The target is Golgi-associated plant pathogenesis-related protein 1-like, from Percomorphaceae.

Target sequence: MAEAGFRQEFLETHNKLRELHNASPLKYNSELNAAAQKWAEYLVTKGDLDHSKTEDGENVFFMSSSKPIKATGKEAVDSWYSEIKDYDWNNPGFQSNTGHFTQVVWKSSTELGVGVGVTTDGNTLFVVGQYRPPGNVLGSFPENVDKKSSE

Starting minibinder: QFSDGETTFEFGGKTIIIDRKYLLVYFYDKNGKLIEEKKMTKEEIKELIKKIKKIPDWRYKYQI

This is the structural model for those sequences.
């Protein structure tokens, strides 16, 4: 189960970035939190990344370290959002290297879930984000992914 | 929702980003400034990762 501070930071980081892109704030959904947490725990047992079977949107983040990880609710979101550097604003659409960014800022997504899994030694972390309604709907990128408000 | 993986290694304040699809490796200094972009073979990348993992205090990140 993700700690309260982690959950607060995960949601706040999303909503700060969404505000920059004229997207309304997300709110947590308990079904999404439960599903994301179940998947994160599964990924710990699997030891590798995979997407769950879900119709909701999903971003998955993995970190491995030589030391026990001090997980933050911000780092995974920042990593997903960093794909903005590759987004083609002149040809909005799905790109395999920007799909995490577009999901983070997807205007019509209104609900969020988060799951966190950490290995026993603390050296491996999985973060699962789930989004409802799902983003990255083909044909809908122009109306769902805005430029930053000052751009 | 499907993004091709960039693998990010962090060690000693430095960052290396590995784009496995195009075999491009980006080297960043401790201030976050890109200092080198280099095309590498799969074997060269494998050896780079081995060298990084011998350094204390490394992390690596990946996403899907």
């Amino acid at each position: 189960m993700a700690e309260a501070g982690f959950r607060q930071e995960f949601l706040e980081t999303h909503n700060k970035l969404r505000e920059l892109h004229n997207a309304s704030p997300l709110k947590y959904n308990s079904e999404l939190n439960a599903a994301a947490q179940k998947w994160a725990e599964y990924l710990v047992t699997k030891g590798d990344l995979d997407h769950s079977k879900t119709e909701d949107g999903e971003n998955v983040f993995f970190m491995s370290s030589s030391k026990p990880i001090k997980a933050t609710g911000k780092e995974a979101v920042d990593s997903w959002y960093s794909e903005i550097k590759d987004y083609d604003w002149n040809n909005p659409g799905f790109q395999s290297n920007t799909g995490h960014f577009t999901q983070v800022v997807w205007k019509s997504s209104t609900e969020l879930g988060v799951g966190v899994g950490v290995t026993t030694d603390g050296n491996t972390l999985f973060v699962v984000g789930q989004y409802r309604p799902p983003g990255n709907v083909l044909g809908s990128f122009p109306e769902n992914v805005d430029k930053k408000s000052s751009e | 929702q499907f993004s091709d993986g960039e693998t990010t290694f962090e060690f000693g304040g430095k960052t290396i980003i590995i784009d496995r699809k195009y075999l491009l490796v980006y080297f960043y200094d401790k201030n976050g400034k890109l200092i080198e972009e280099k095309k590498m073979t799969k074997e060269e990348i494998k050896e780079l990762i081995k060298k990084i993992k011998k350094i204390p205090d490394w992390r690596y990140k990946y996403q899907i």

All structures here are computed rather than measured, so every effect on binding is a prediction.

## Mutant 1: position 60

The first substitution is Y to E at position 60, in the binder's fifth strand. The starting design has no reliable placement on the target, so Y60 has no contacts to describe. The mutant ranks far better and becomes the parent, the design on which further substitutions are made.

Binder E60 lies against target F62 and hydrogen-bonds to target S64, including a backbone-to-backbone bond typical of paired strands. Tyrosine has the same backbone, so glutamate probably helps by letting the strand settle into this pairing.

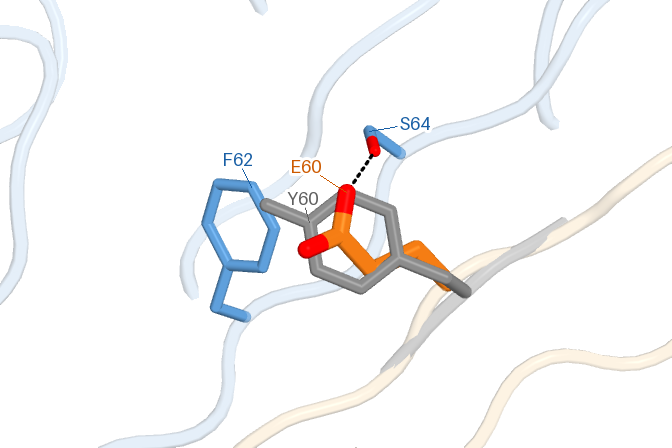
Y to E at binder position 60, with the old side chain in gray, the new one in orange, and target F62 and S64 in blue. Throughout, dashed lines are the polar contacts of just the one model drawn; the text goes by what most predictions agree on, which may be fewer bonds.

## Mutant 2: positions 2 and 61

This mutant combines F to N at position 2 with K to I at position 61. In the parent, loop residue F2 touches target L49, while K61 rests on target F61 and M63 and forms a salt bridge with target E75. Predicted binding is about the same, and the parent stays.

N2 meets target H51 and hydrogen-bonds to it. I61 keeps the hydrophobic contacts without the salt bridge, suggesting that lysine's carbon chain matters more here than its charge.

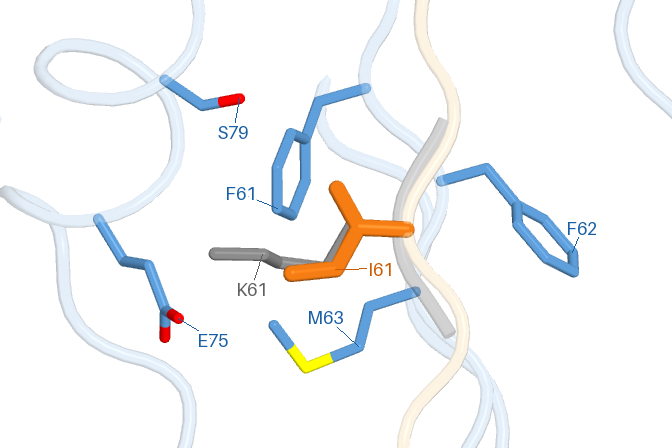
K to I at binder position 61, with target F61, F62, M63, E75 and S79.

## Mutant 3: position 2

Now F to N at position 2 comes alone, removing the ring that touches target L49. The calculation has no real preference, so the substitution is not kept. N2 only grazes target H51, F94 and S96, which implies that the ring's contact is dispensable.

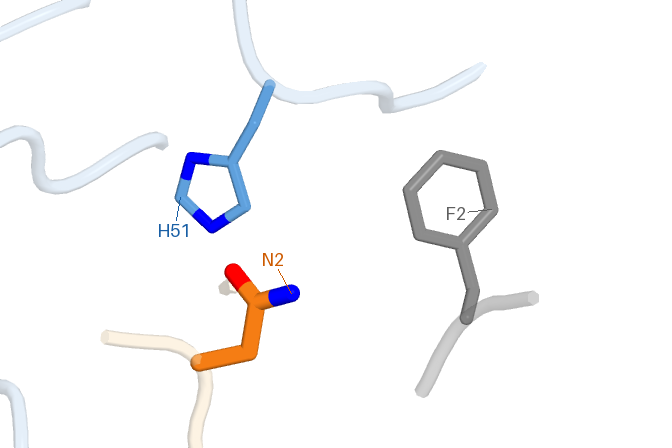
F to N at binder position 2 near target H51, with the old binder superimposed on the new pose.

## Mutant 4: position 56

P to I at position 56 changes a loop residue that just brushes target S66. It is predicted to weaken binding greatly.

The mutant has no dependable bound pose. So faint a contact cannot explain the loss, but proline restricts the backbone and may shape the loop leading into the fifth strand.

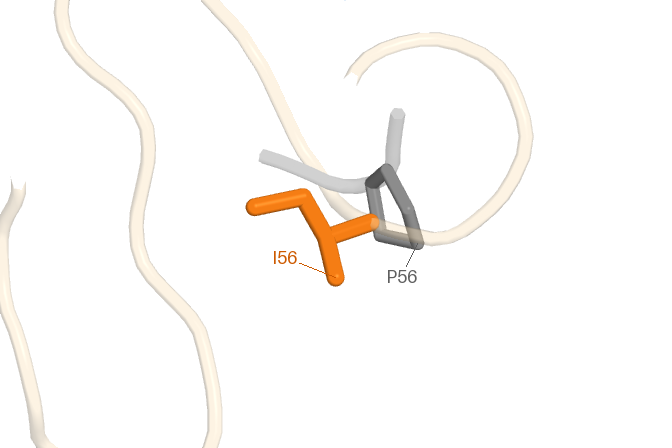
P to I at binder position 56, with no target residue near enough to show.

## Mutant 5: positions 60 and 61

E to K at position 60 comes with K to S at position 61. The parent's E60 contacts target F62 and S64, and its K61 contacts target F61, M63 and E75. The pair is strongly disfavored by the calculation.

The binder can no longer be placed with confidence. Reversing the charge at 60 or losing the long carbon chain at 61 could each be responsible.

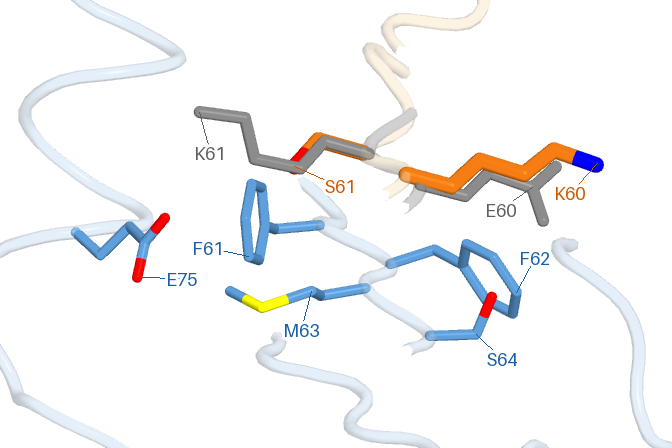
E to K at binder position 60 and K to S at 61, overlaid on the parent's pose, with target F61, F62, M63, S64 and E75.

## Mutant 6: position 59

Next is R to Y at position 59, where the binder's arginine lies along target M63 and pairs with the charge of target E75. The mutant ranks far worse.

No convincing complex emerges. A rigid, neutral ring cannot replace the salt bridge, which may help anchor this end of the strand.

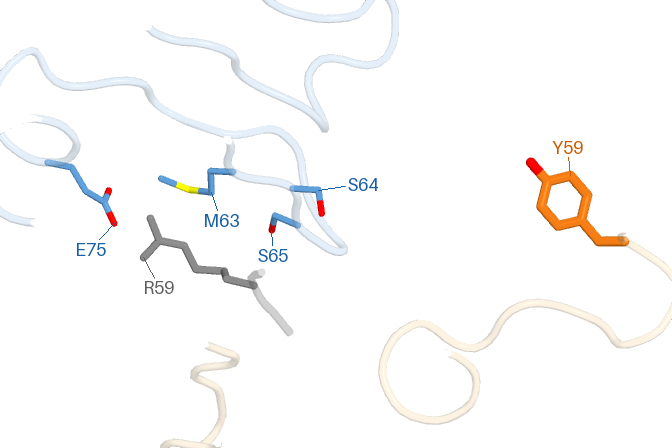
R to Y at binder position 59, overlaid on the parent's pose, with target M63, S64, S65 and E75.

## Mutant 7: positions 57 and 63

Here D to L at position 57 joins Q to T at position 63. Binder D57 has a backbone hydrogen bond to target S66 and a salt bridge with target K67. Binder Q63 hydrogen-bonds to target S79 and E83 and sits against target S79, W80 and H100. Together the substitutions are expected to reduce affinity.

L57 keeps the backbone bond and still touches target K67, but cannot pair with its charge. T63 retains only target W80 and H100, probably because it is too short to reach the others. Either loss could contribute.

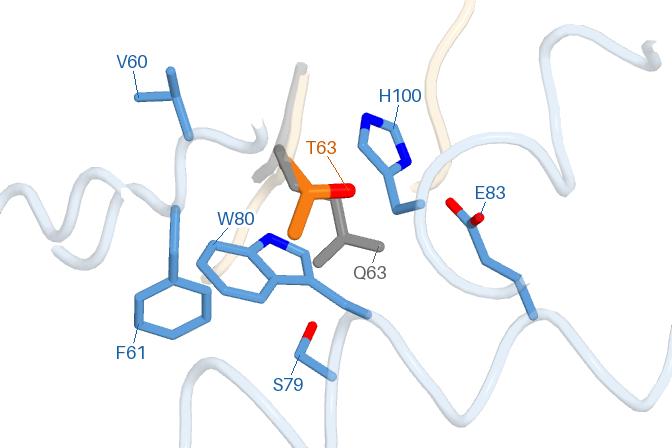
Q to T at binder position 63, with target V60, F61, S79, W80, E83 and H100.

## Mutant 8: position 2

F to K at position 2 puts a charge in place of the ring beside target L49. The ranking hardly moves, and the parent is retained.

K2 leans on target H51, while binder Q1 gains contact with target F94 and backbone hydrogen bonding to target N136. This end of the binder seems able to rearrange with little consequence.

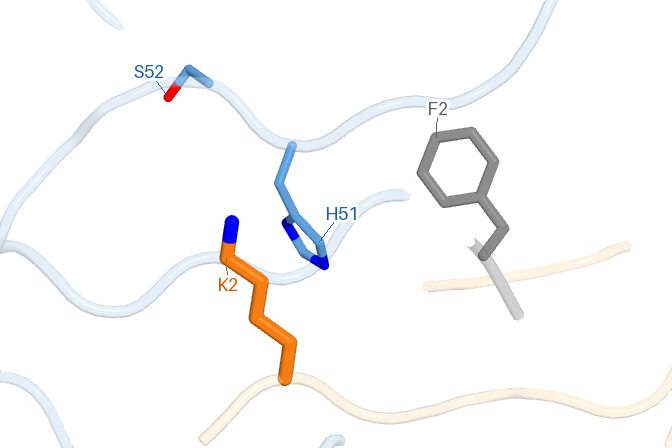
F to K at binder position 2 near target H51 and S52, with the old binder superimposed on the new pose.

## Mutant 9: positions 57 and 63

The substitutions are D to N at position 57 and Q to M at position 63. Binder D57 engages target S66 and K67, and Q63 reaches the target's helical residues S79, W80, E83 and H100. Expected affinity is essentially unchanged, so the parent stands.

N57 keeps the backbone bond and trades the salt bridge for a hydrogen bond to target K67. Binder M63 touches the same helical residues without glutamine's hydrogen bonds, suggesting that reach matters more than polarity there.

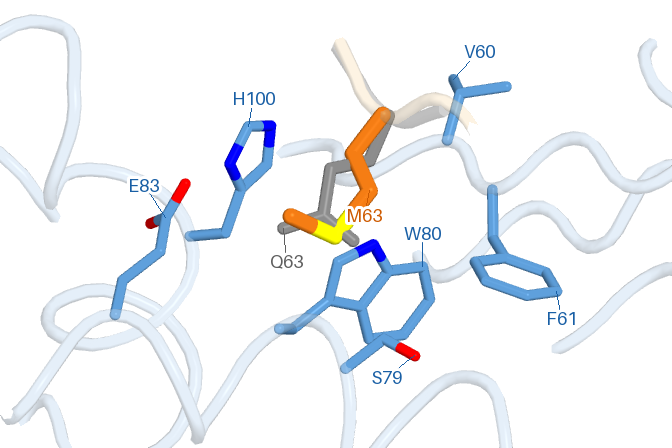
Q to M at binder position 63, with target V60, F61, S79, W80, E83 and H100.

## Mutant 10: position 58

W to L at position 58 alters a loop residue that covers target S64, S65 and S66 and makes backbone hydrogen bonds with S65 and S66. The calculation disfavors it.

L58 keeps only the backbone pairing with target S66. Binder E60 also loses a hydrogen bond to target S64, although binder K21 gains one to target S96. Leucine probably lacks the broad face needed to cover these serines.

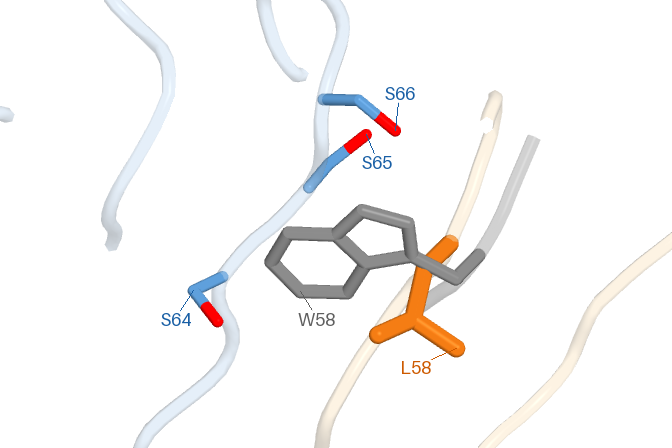
W to L at binder position 58, with target S64, S65 and S66.

## Mutant 11: positions 2 and 64

F to K at position 2 is paired with I to T at position 64. Binder F2 touches target L49. I64, the binder's last residue, nestles among target L49, D50, H51 and V60, with backbone bonds to target V60 and H100. This mutant ranks worse.

K2 scarcely reaches target H51. T64 keeps the backbone bonds and adds hydrogen bonding to H51, but loses target D50. Since K2 alone makes little difference, the smaller, more polar threonine is the likelier cause.

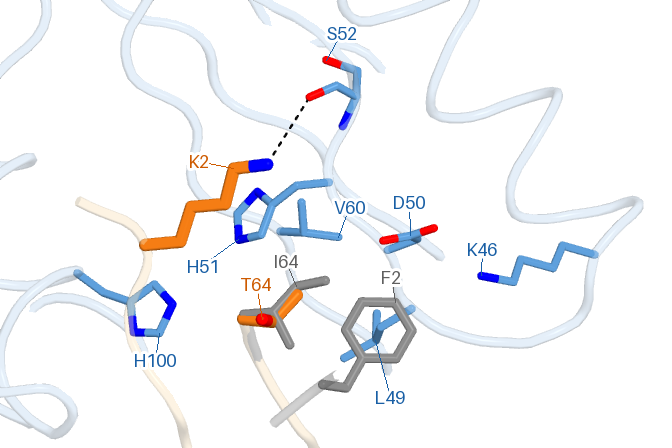
I to T at binder position 64 and F to K at 2, with target K46, L49, D50, H51, S52, V60 and H100.

## Mutant 12: positions 57 and 60

D to Q at position 57 accompanies E to D at position 60. In the parent, D57 contacts target S66 and K67, and E60 contacts target F62 and S64. Binding is predicted to weaken sharply.

The binder's placement becomes uncertain. Aspartate keeps the charge at 60 but is one carbon shorter, so length may matter, though the substitution at 57 could share the blame.

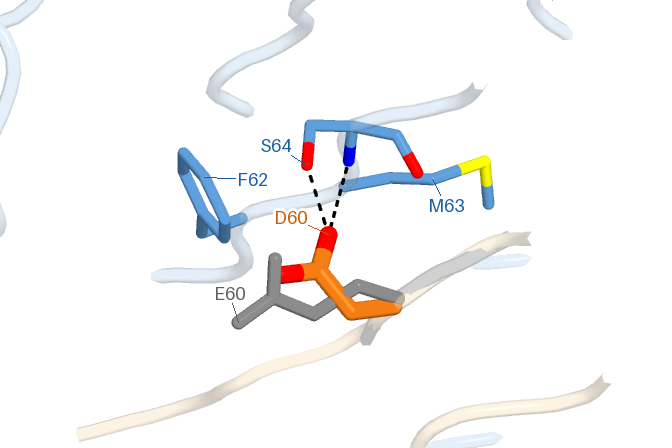
E to D at binder position 60, with target F62, M63 and S64.

## Mutant 13: positions 62 and 63

This mutant carries Y to R at position 62 and Q to M at position 63. Binder Y62 touches target L49 and F62 and pairs with the F62 backbone, while Q63 meets target S79, W80, E83 and H100. The combination is expected to enhance affinity and becomes the new parent.

R62 keeps the packing and backbone bond with target F62 and adds a salt bridge to target D48. Binder M63 lies against glutamine's former partners. The salt bridge is a plausible source of the gain, since mutant 9 carries the methionine without benefit, but R62 is not tested alone.

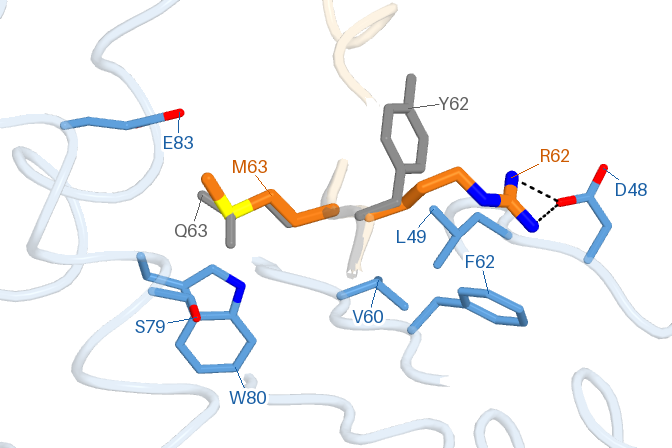
Y to R at binder position 62 and Q to M at 63, with target D48, L49, V60, F62, S79, W80 and E83.

## Mutant 14: position 64

I to T at position 64 now appears by itself, where isoleucine sits among target L49, D50, H51 and V60. It is predicted to weaken binding.

T64 again preserves the backbone bonds, gains a hydrogen bond to target H51 and loses target D50. The polar contact apparently does not repay the loss of hydrophobic bulk.

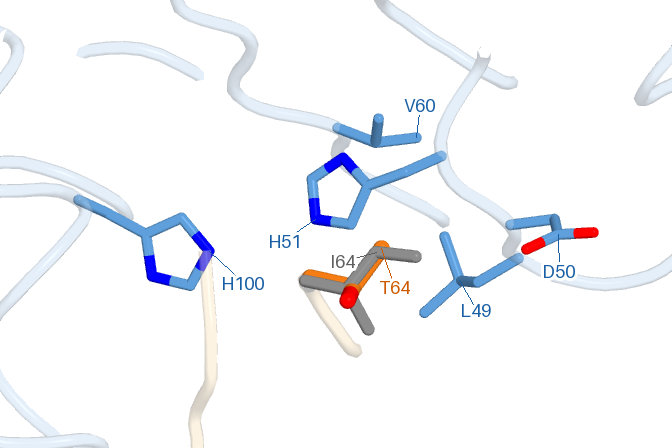
I to T at binder position 64, with target L49, D50, H51, V60 and H100.

## Mutant 15: positions 2 and 60

F to V at position 2 comes with E to Q at position 60. In this parent F2 rests on target F94, and E60 still engages target F62 and S64. The pair is disfavored by the calculation.

V2 touches target G99 and H100, Q60 reproduces glutamate's contacts, and binder E10 is no longer close to the like charge of target E75. These contacts do not explain the decline. The negative charge at 60 may matter, but valine's effect cannot be separated out.

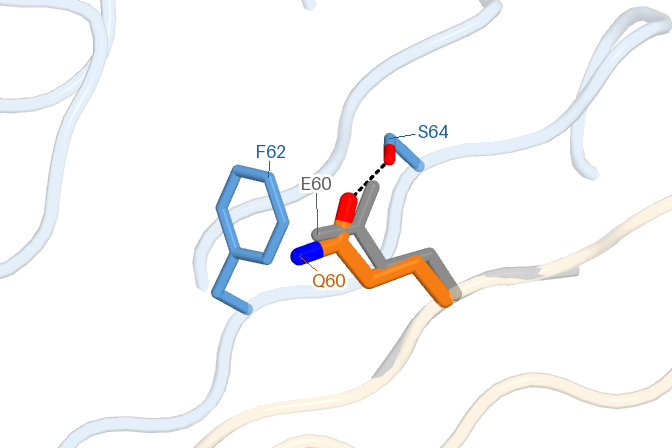
E to Q at binder position 60, with target F62 and S64.

## Mutant 16: positions 2 and 61

F to N at position 2 and K to I at position 61 return on the current parent. Here F2 touches target F94, and K61 contacts target F61, M63 and E75. The mutant ranks better and takes over as parent.

N2 has no lasting contact, and I61 stays on target F61 and M63 without the salt bridge. Binder M63 loses target H100, while the close approach of binder E10 to target E75 disappears. Less repulsion and isoleucine's preference for strands may both help. The same pair makes no clear difference in mutant 2, so its value seems to depend on the neighboring binder residues 62 and 63.

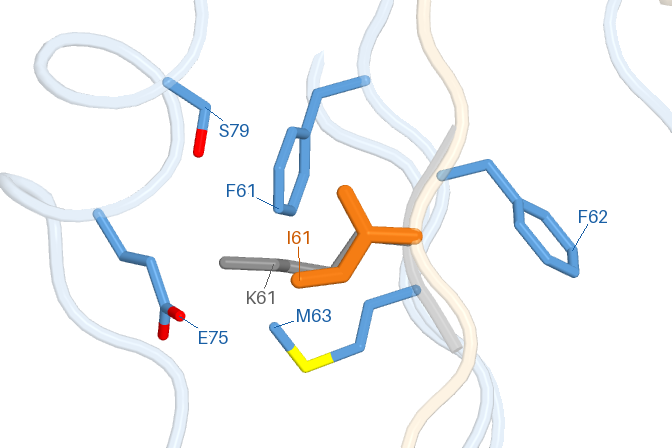
K to I at binder position 61, with target F61, F62, M63, E75 and S79.

## Mutant 17: positions 58 and 59

W to Y at position 58 is combined with R to E at position 59. Binder W58 covers target S64 through S66, and R59 contacts target M63 and E75. A large drop in affinity is expected.

Y58 keeps the backbone bonds but no longer covers target S64. E59 loses target M63 and puts a negative charge beside target E75. Turning attraction into repulsion is probably the larger cost, though the smaller ring may add to it.

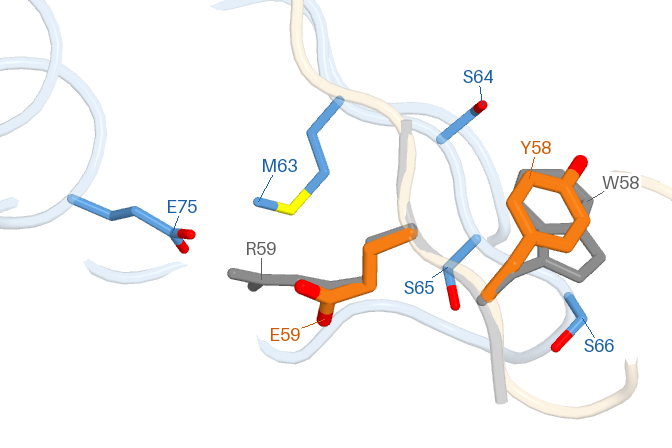
W to Y at binder position 58 and R to E at 59, with target M63, S64, S65, S66 and E75.

## Mutant 18: position 59

R to I at position 59 replaces the arginine that touches target M63 and bridges to target E75. It ranks far worse than the parent.

I59 still meets target M63, and binder M63 regains target H100, but the salt bridge is gone. Every replacement tried at 59 removes the positive charge and fares badly, which points to that charge as important.

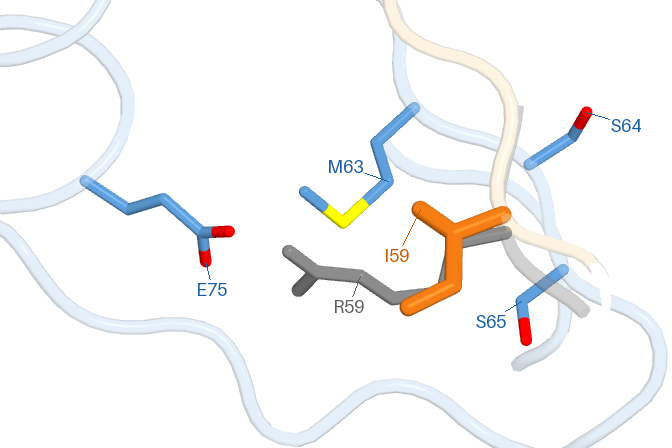
R to I at binder position 59, with target M63, S64, S65 and E75.

## What this target wants

The best design overall is mutant 16, which ranks far better than the start. It carries F to N at position 2, Y to E at 60, K to I at 61, Y to R at 62 and Q to M at 63.

Final sequence: QNSDGETTFEFGGKTIIIDRKYLLVYFYDKNGKLIEEKKMTKEEIKELIKKIKKIPDWREIRMI

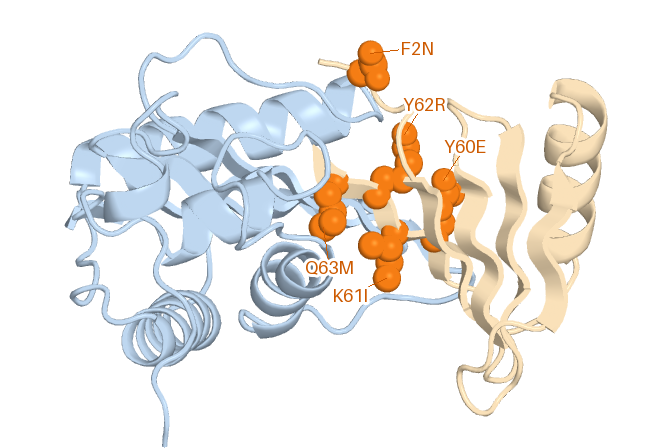
The final complex, with the target in pale blue, the binder in pale orange and side chains that differ from the start as orange spheres.

The predictions favor an interface carried by binder residues 57 to 64, whose backbone pairs with target V60, F62, S64 and S66. Along this stretch they prefer tryptophan at 58 over the target's serines, arginine at 59 facing target E75, and glutamate at 60 beside target F62 and S64.

Further along, they favor isoleucine at 61 on target F61 and M63, arginine at 62 near target D48, and a long side chain such as methionine at 63 against target S79, W80 and E83, although each of these arrives with another substitution. Position 64 does better with hydrophobic isoleucine among target L49, D50, H51 and V60. Position 57 appears to suit aspartate or asparagine as a partner for target K67, while position 2 needs no particular contact.

The calculations argue against removing the positive charge at 59, replacing the glutamate at 60, shrinking the side chains at 58 or 64 (and possibly 63), and trading away binder P56, even though it hardly meets the target.